# Varying a minibinder against glutathione peroxidase

The target was a fungal glutathione peroxidase: MASATTFYDFKPVDKKGEPFNLDSLKGKVVLVVNTASKCGFTPQFKGLENLYQSIKAKHPEDFTILGFPCNQFGSQDPGSNDEIQSFCQVNYGVTFPVLGKLDVNGDNAAPVWTWMKESMPGLMGLKRVKWNFEKFLVSADGKVVGRWASITKPESLEETILKEIEKAKKEGTAASTRTGETTEQAKLS

The starting minibinder had 66 residues: MSEKERQKRIRESQREIPNMQIVIGQASRELRKNPGDNAEGNKKNIREAKKMIAQATERIKELRAL

The predicted pose of the binder on its target:
């Protein structure tokens, strides 16, 4: 197999507008969600936090959630990155990483979002993200392995995520089972 | 604005409408299936998706008039 694009090839902006190296997440199963602070699904932040804590209690090295604030659906996340960070922490106790606000559709879509949509088309083959709180699941070796619509409650994904983590452990791709990942971390600054 | 850019924006706005109709349908079905579960959130999403359809429709009309 020549080269294949993976999740780790992308560097979306963090909350400070700086490139975030997704390759730091190698060995983790990642649930990726476009979020909003003023949406009818904004209460899903609590469900996402519950899911995050539940899975981390069982598999502390092998999972994370990434929230990407997005203002494209009804302008429902208009605040600054700092305001969004404060909102998530104060109102929902969010402890998983929430990165920088970005676009998920259109010409200015962040490349990682374009890539995920191409990798896993949605309803009826439609690639576009349709609303706030769509979910993508990324395997421990950086491949899109699932996609769910906004209406899907975060907690309902737990069994699927746990199965993906167990698969990663069995394959040796999970952070908890990679013997070479400690060396890789020491090499990263 | 170039003609290429104008047509692209028209196409993007046109694609929003069926996607928002899907959002409305999903939220409406959830209101019927699980009426006590996030009813106000689902109603809000229906209102906002309908507003986005109206905005996309107006945006298409404005872009075609250029």

The site consisted mostly of target loops. The binder's first helix ran past target Asp107, Arg128, Lys130, Trp131 and Ile151, while its second met the stretch from Lys38 to Phe41, along with Phe73, Gly74 and Trp131. All structures and binding outcomes here were computed, not measured.

Each variant was made from, and compared with, the best design up to that point, called the parent sequence.

## 1. Asn45→Leu

With Asn45→Leu applied, predicted binding was reduced. In the binder's second helix, Asn45 had hydrogen-bonded to the backbone of target Gly40 and rested against Gly40 and Phe41. The variant could not be placed reliably, but leucine's side chain cannot form that bond, a plausible reason for the decline.

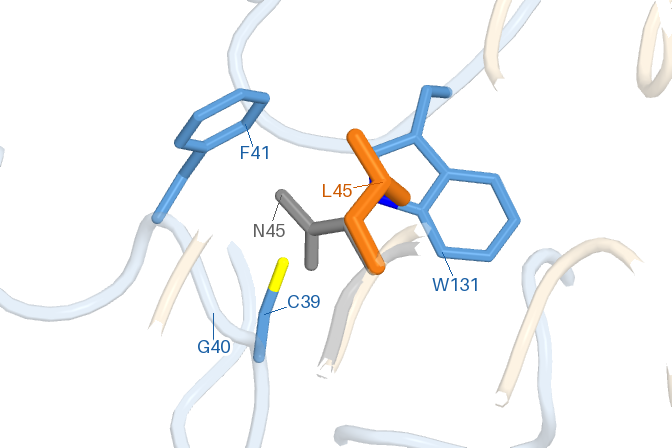
Asn45→Leu laid onto the parent's pose, with the old side chain gray, the new one orange and target Cys39, Gly40, Phe41 and Trp131 blue. These views use one predicted model apiece and draw its polar contacts as dashes; the text counts only contacts that most of the models share.

## 2. Glu30→Trp

In the model, the Glu30→Trp variant seemed to bind less strongly than the parent sequence. Glu30, in the first helix, had leaned on target Ile151. No dependable complex emerged with tryptophan, whose double ring may have been too bulky there.

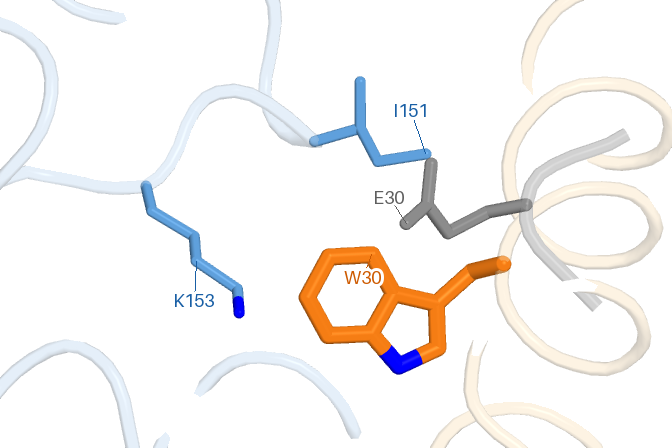
Glu30→Trp beside target Ile151 and Lys153.

## 3. Arg15→Glu

The Arg15→Glu variant was predicted to bind more avidly than the parent sequence. Arg15, in the first helix, had lain against target Arg128, bringing like charges together. Glutamate only grazed that residue, so the benefit probably came from relieving repulsion. The change was carried forward.

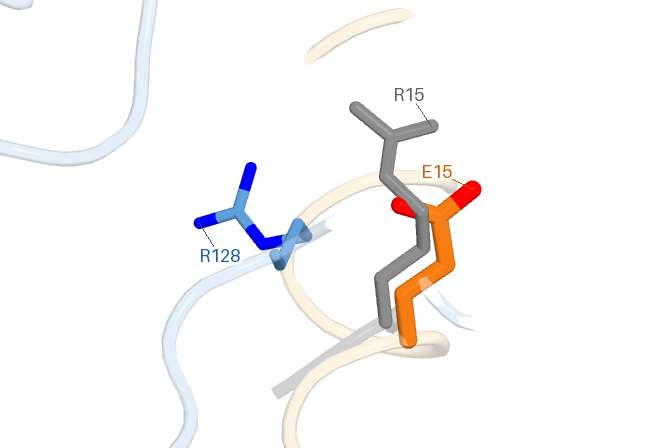
Arg15→Glu beside target Arg128.

## 4. Met52→Arg

The affinity prediction for Met52→Arg was a steep decline from the parent sequence. Met52, in the second helix, had nestled against target Phe73, Gly74 and Trp131. Arginine yielded no trustworthy pose, perhaps because these largely nonpolar surroundings could not compensate for burying a charge.

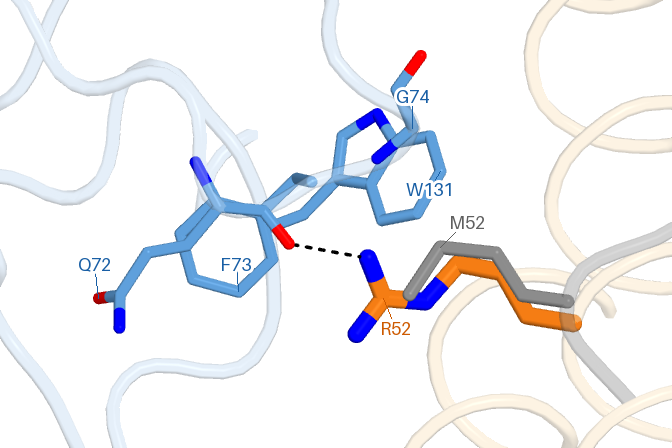
Met52→Arg with target Gln72, Phe73, Gly74 and Trp131.

## 5. Met52→Trp

Introduced into the binder, Met52→Trp severely compromised the computed affinity. Again the binding geometry was uncertain. Since tryptophan is hydrophobic too, the space beside target Phe73 and Trp131 seemed to require methionine's slim, flexible shape as well as its nonpolar character. Met52 stayed.

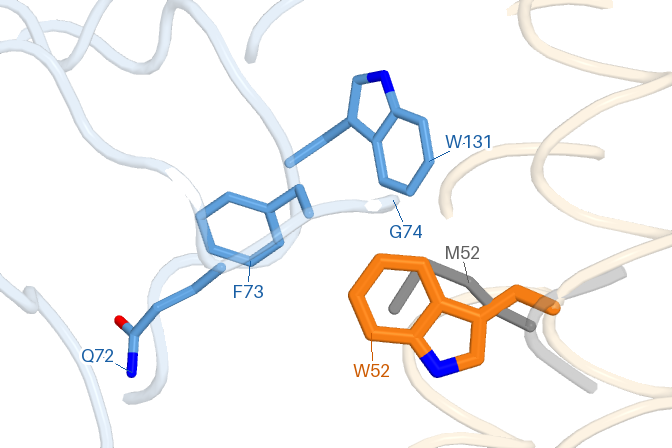
Met52→Trp with target Gln72, Phe73, Gly74 and Trp131.

## 6. Lys44→Glu

With Lys44→Glu applied, modelled binding was greatly reduced. Lys44, in the second helix, had donated a hydrogen bond to the backbone of target Lys38. The variant had no reliable placement to inspect, but a negative charge facing backbone carbonyl oxygens could well have been unfavorable.

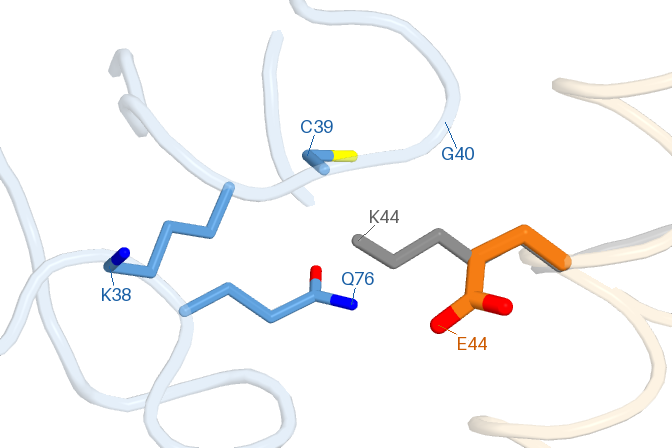
Lys44→Glu laid onto the parent's pose, near target Lys38, Cys39, Gly40 and Gln76.

## 7. Asn19→Asp

The Asn19→Asp variant appeared, by prediction, to bind far more strongly than the parent sequence. Aspartate preserved this first-helix position's contact with target Lys130 and added a salt bridge to target Arg128. Binder Glu15 now formed a salt bridge with Arg128 too. Adding negative charge with almost no alteration in shape apparently suited this basic patch, and the change was kept.

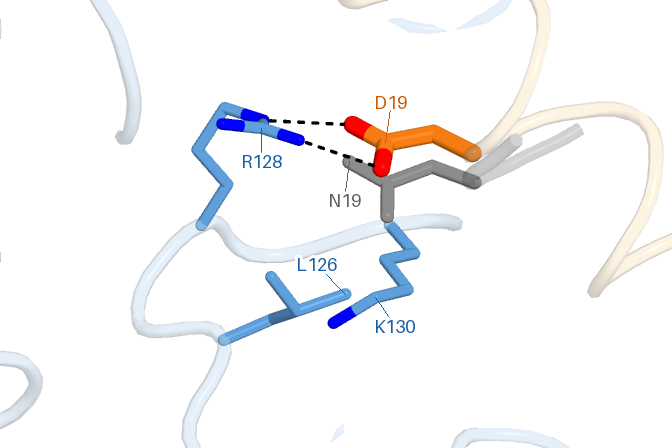
Asn19→Asp among target Leu126, Arg128 and Lys130.

## 8. Ala27→Val

The Ala27→Val variant was expected to bind more avidly than the parent sequence. Ala27, in the first helix, had made no consistent target contact, whereas valine reached target Phe41. The added hydrophobic contact presumably outweighed the loss of packing between binder Asn45 and target Trp131. Val27 joined the parent sequence.

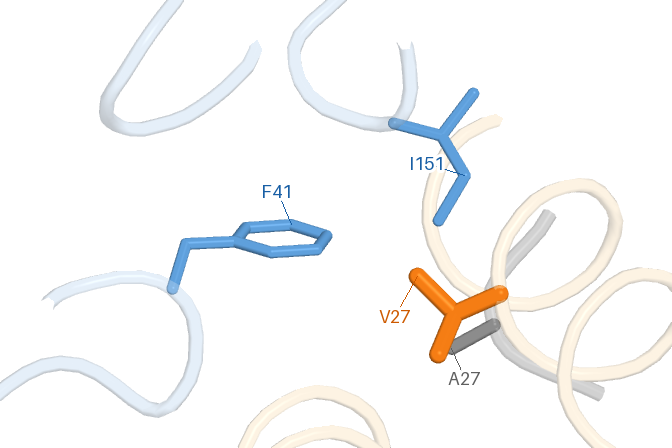
Ala27→Val near target Phe41 and Ile151.

## 9. Ile22→Phe

The affinity prediction for Ile22→Phe showed no real departure from the parent sequence. From the first helix, both side chains lay against target Leu123 and Lys130. Binder Lys44 picked up a contact with target Cys39, but the larger ring brought no evident advantage, and Ile22 remained.

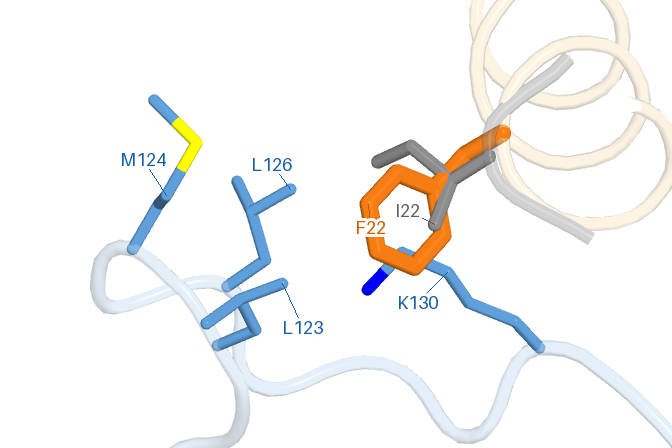
Ile22→Phe with target Leu123, Met124, Leu126 and Lys130.

## 10. Glu30→Tyr

Introduced into the binder, Glu30→Tyr roughly conserved the predicted affinity and was not adopted. Tyrosine touched target Ile151 as glutamate had. An aromatic ring was therefore tolerable here, which suggested that tryptophan's particular size or shape had mattered, although it had been tried in an earlier parent sequence.

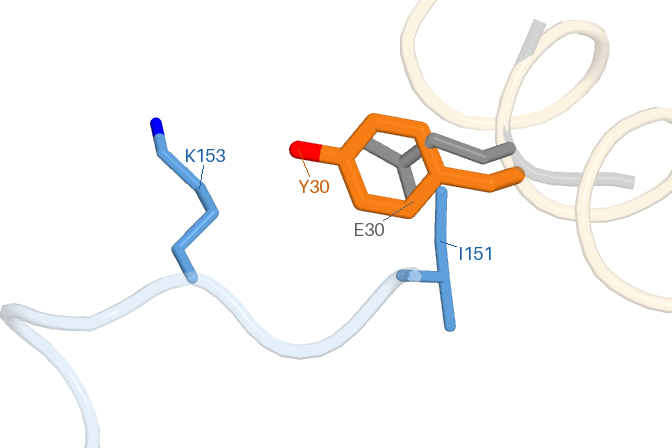
Glu30→Tyr beside target Ile151 and Lys153.

## 11. Glu30→Asp

With Glu30→Asp applied, computed binding was essentially maintained. The shorter acid still reached target Ile151, so this contact did not seem to need glutamate's full length. The parent sequence kept Glu30.

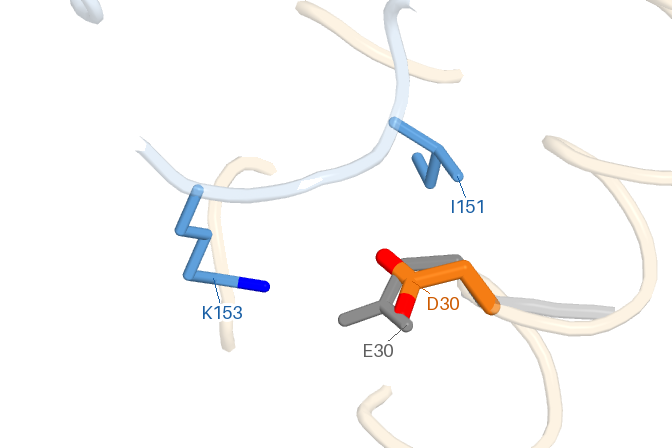
Glu30→Asp beside target Ile151 and Lys153.

## 12. Ile22→Val

In the model, the Ile22→Val variant seemed to bind about as strongly as the parent sequence. Valine, one carbon smaller, stayed against target Lys130 but no longer reached Leu123, implying that the latter contact contributed little. Ile22 was retained.

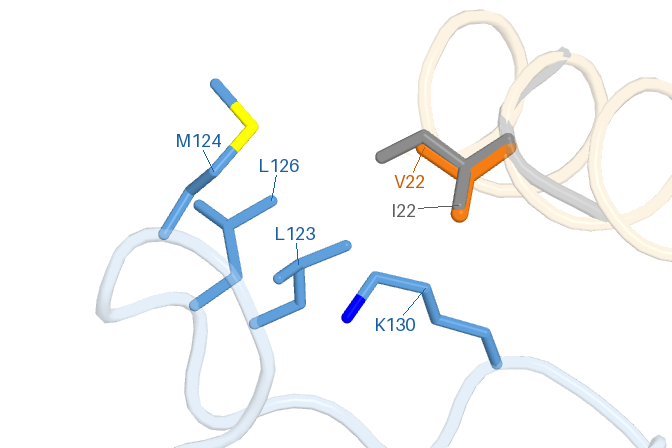
Ile22→Val with target Leu123, Met124, Leu126 and Lys130.

## 13. Gly41→Ser

The Gly41→Ser variant was predicted to bind less avidly than the parent sequence. Binder Gly41, in the second helix, had only brushed target Gly40, whereas serine pressed against it and hydrogen-bonded to its backbone. Binder Lys44 also gained contact with target Cys39.

However, binder Asn38 lost its own bond to Gly40, and binder Ala49 lost contact with target Trp131. Even a small side chain may have disturbed the surrounding fit by more than its new bond was worth.

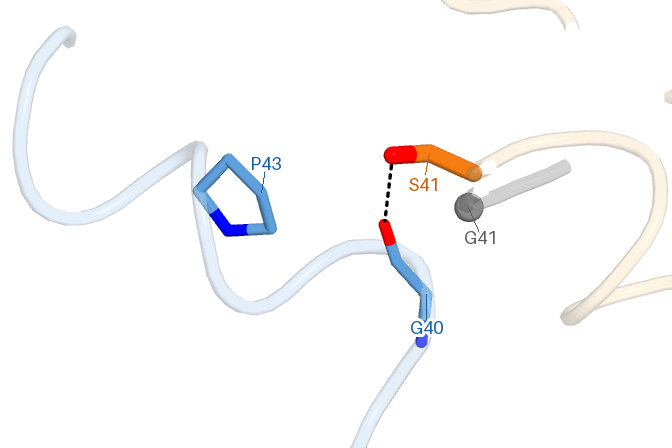
Gly41→Ser near target Gly40 and Pro43.

## 14. Lys44→Met

For Lys44→Met, the affinity prediction was about level with the parent sequence, which kept its lysine. Methionine gave up the hydrogen bond to target Lys38, held the contact with Gly40 and added one with Cys39. Neither the bond nor the positive charge seemed essential, pointing to negative charge as glutamate's likely problem here.

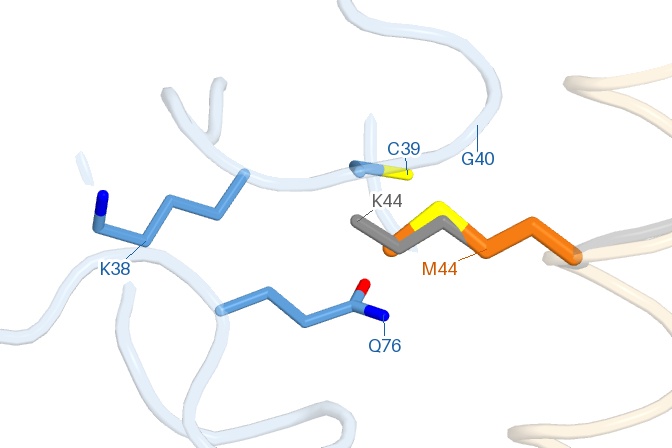
Lys44→Met near target Lys38, Cys39, Gly40 and Gln76.

## 15. Asn45→Asp

Introduced into the binder, Asn45→Asp compromised the modelled affinity. Aspartate kept the hydrogen bonds to target Gly40 and Trp131, added one to Gln76 and settled against Trp131, but lost contact with Phe41. That loss, or the cost of stripping water from a charged group, may have outweighed the gains. Unlike binder Asp19, this aspartate found no salt-bridge partner.

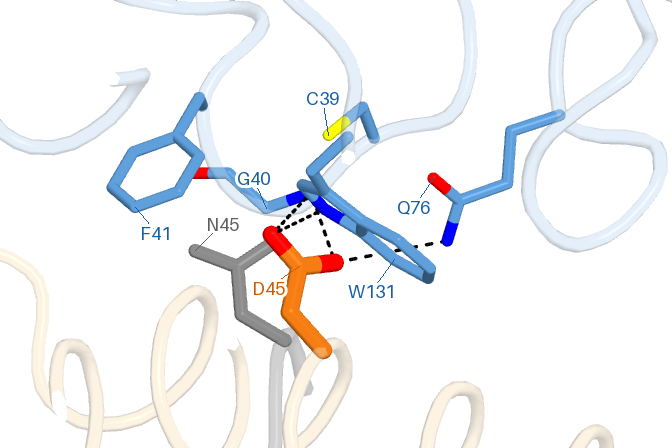
Asn45→Asp among target Gly40, Phe41, Gln76 and Trp131.

## 16. Glu15→Tyr

With Glu15→Tyr applied, predicted binding was about the same, and Glu15 stayed. Tyrosine lay against target Arg128 without glutamate's salt bridge. This supported the inference that removing the binder's original arginine mattered more than supplying an acid.

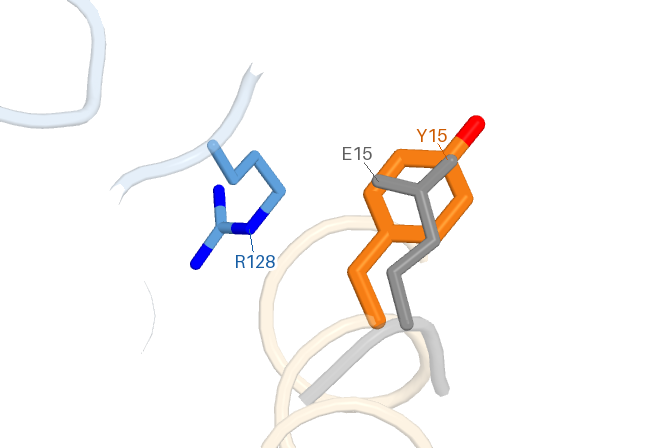
Glu15→Tyr beside target Arg128.

## 17. Glu15→Trp

The Glu15→Trp variant appeared, by computation, to bind about as strongly as the parent sequence. Tryptophan likewise kept contact with target Arg128 while forfeiting the salt bridge. Aromatic rings can interact favorably with arginine, which may have compensated. The change was not carried forward.

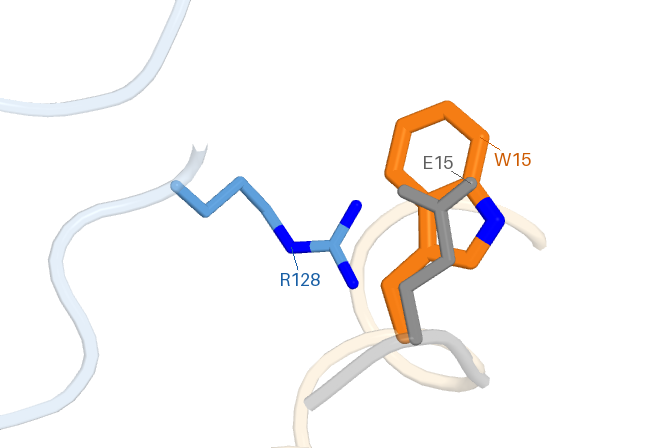
Glu15→Trp beside target Arg128.

## What the target wants from a binder

The best design carried Arg15→Glu/Asn19→Asp/Ala27→Val. Its interface was modelled with confidence, and its predicted binding was far better than that of the starting design.

Its sequence was: MSEKERQKRIRESQEEIPDMQIVIGQVSRELRKNPGDNAEGNKKNIREAKKMIAQATERIKELRAL

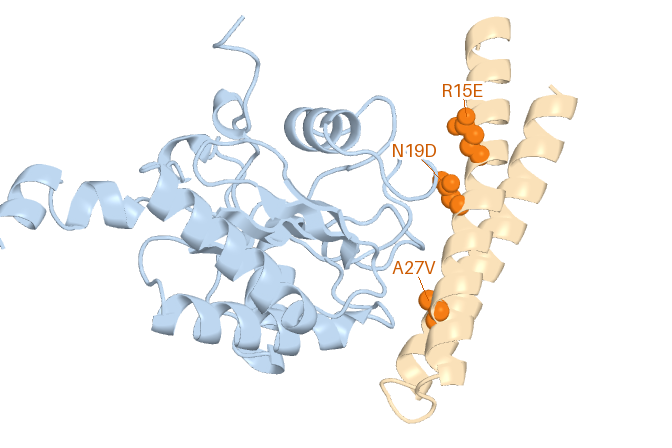
The final complex, with the target pale blue, the binder pale orange and the side chains of Arg15→Glu/Asn19→Asp/Ala27→Val as orange spheres.

Opposite target Arg128 and Lys130, the predictions favored aspartate at binder position 19, the source of the largest gain. At position 15 they preferred glutamate to arginine and accepted tyrosine or tryptophan about equally.

Against the target's aromatic residues, they favored well-fitted nonpolar side chains: binder Val27 on Phe41, and binder Met52 on Phe73 and Trp131. Binder Met20, Val23, Glu48 and Ala49 also surrounded target Trp131, but were never varied.

Along the target backbone from Lys38 to Gly40, they favored a neutral amide at binder position 45, glycine at 41, and lysine or methionine at 44. Binder positions 22 and 30 were more permissive, taking isoleucine, valine or phenylalanine at the former and glutamate, aspartate or tyrosine at the latter.

The predictions argued most strongly against arginine or tryptophan at 52 and glutamate at 44. They also disfavored leucine or aspartate at 45, serine at 41 and tryptophan at 30.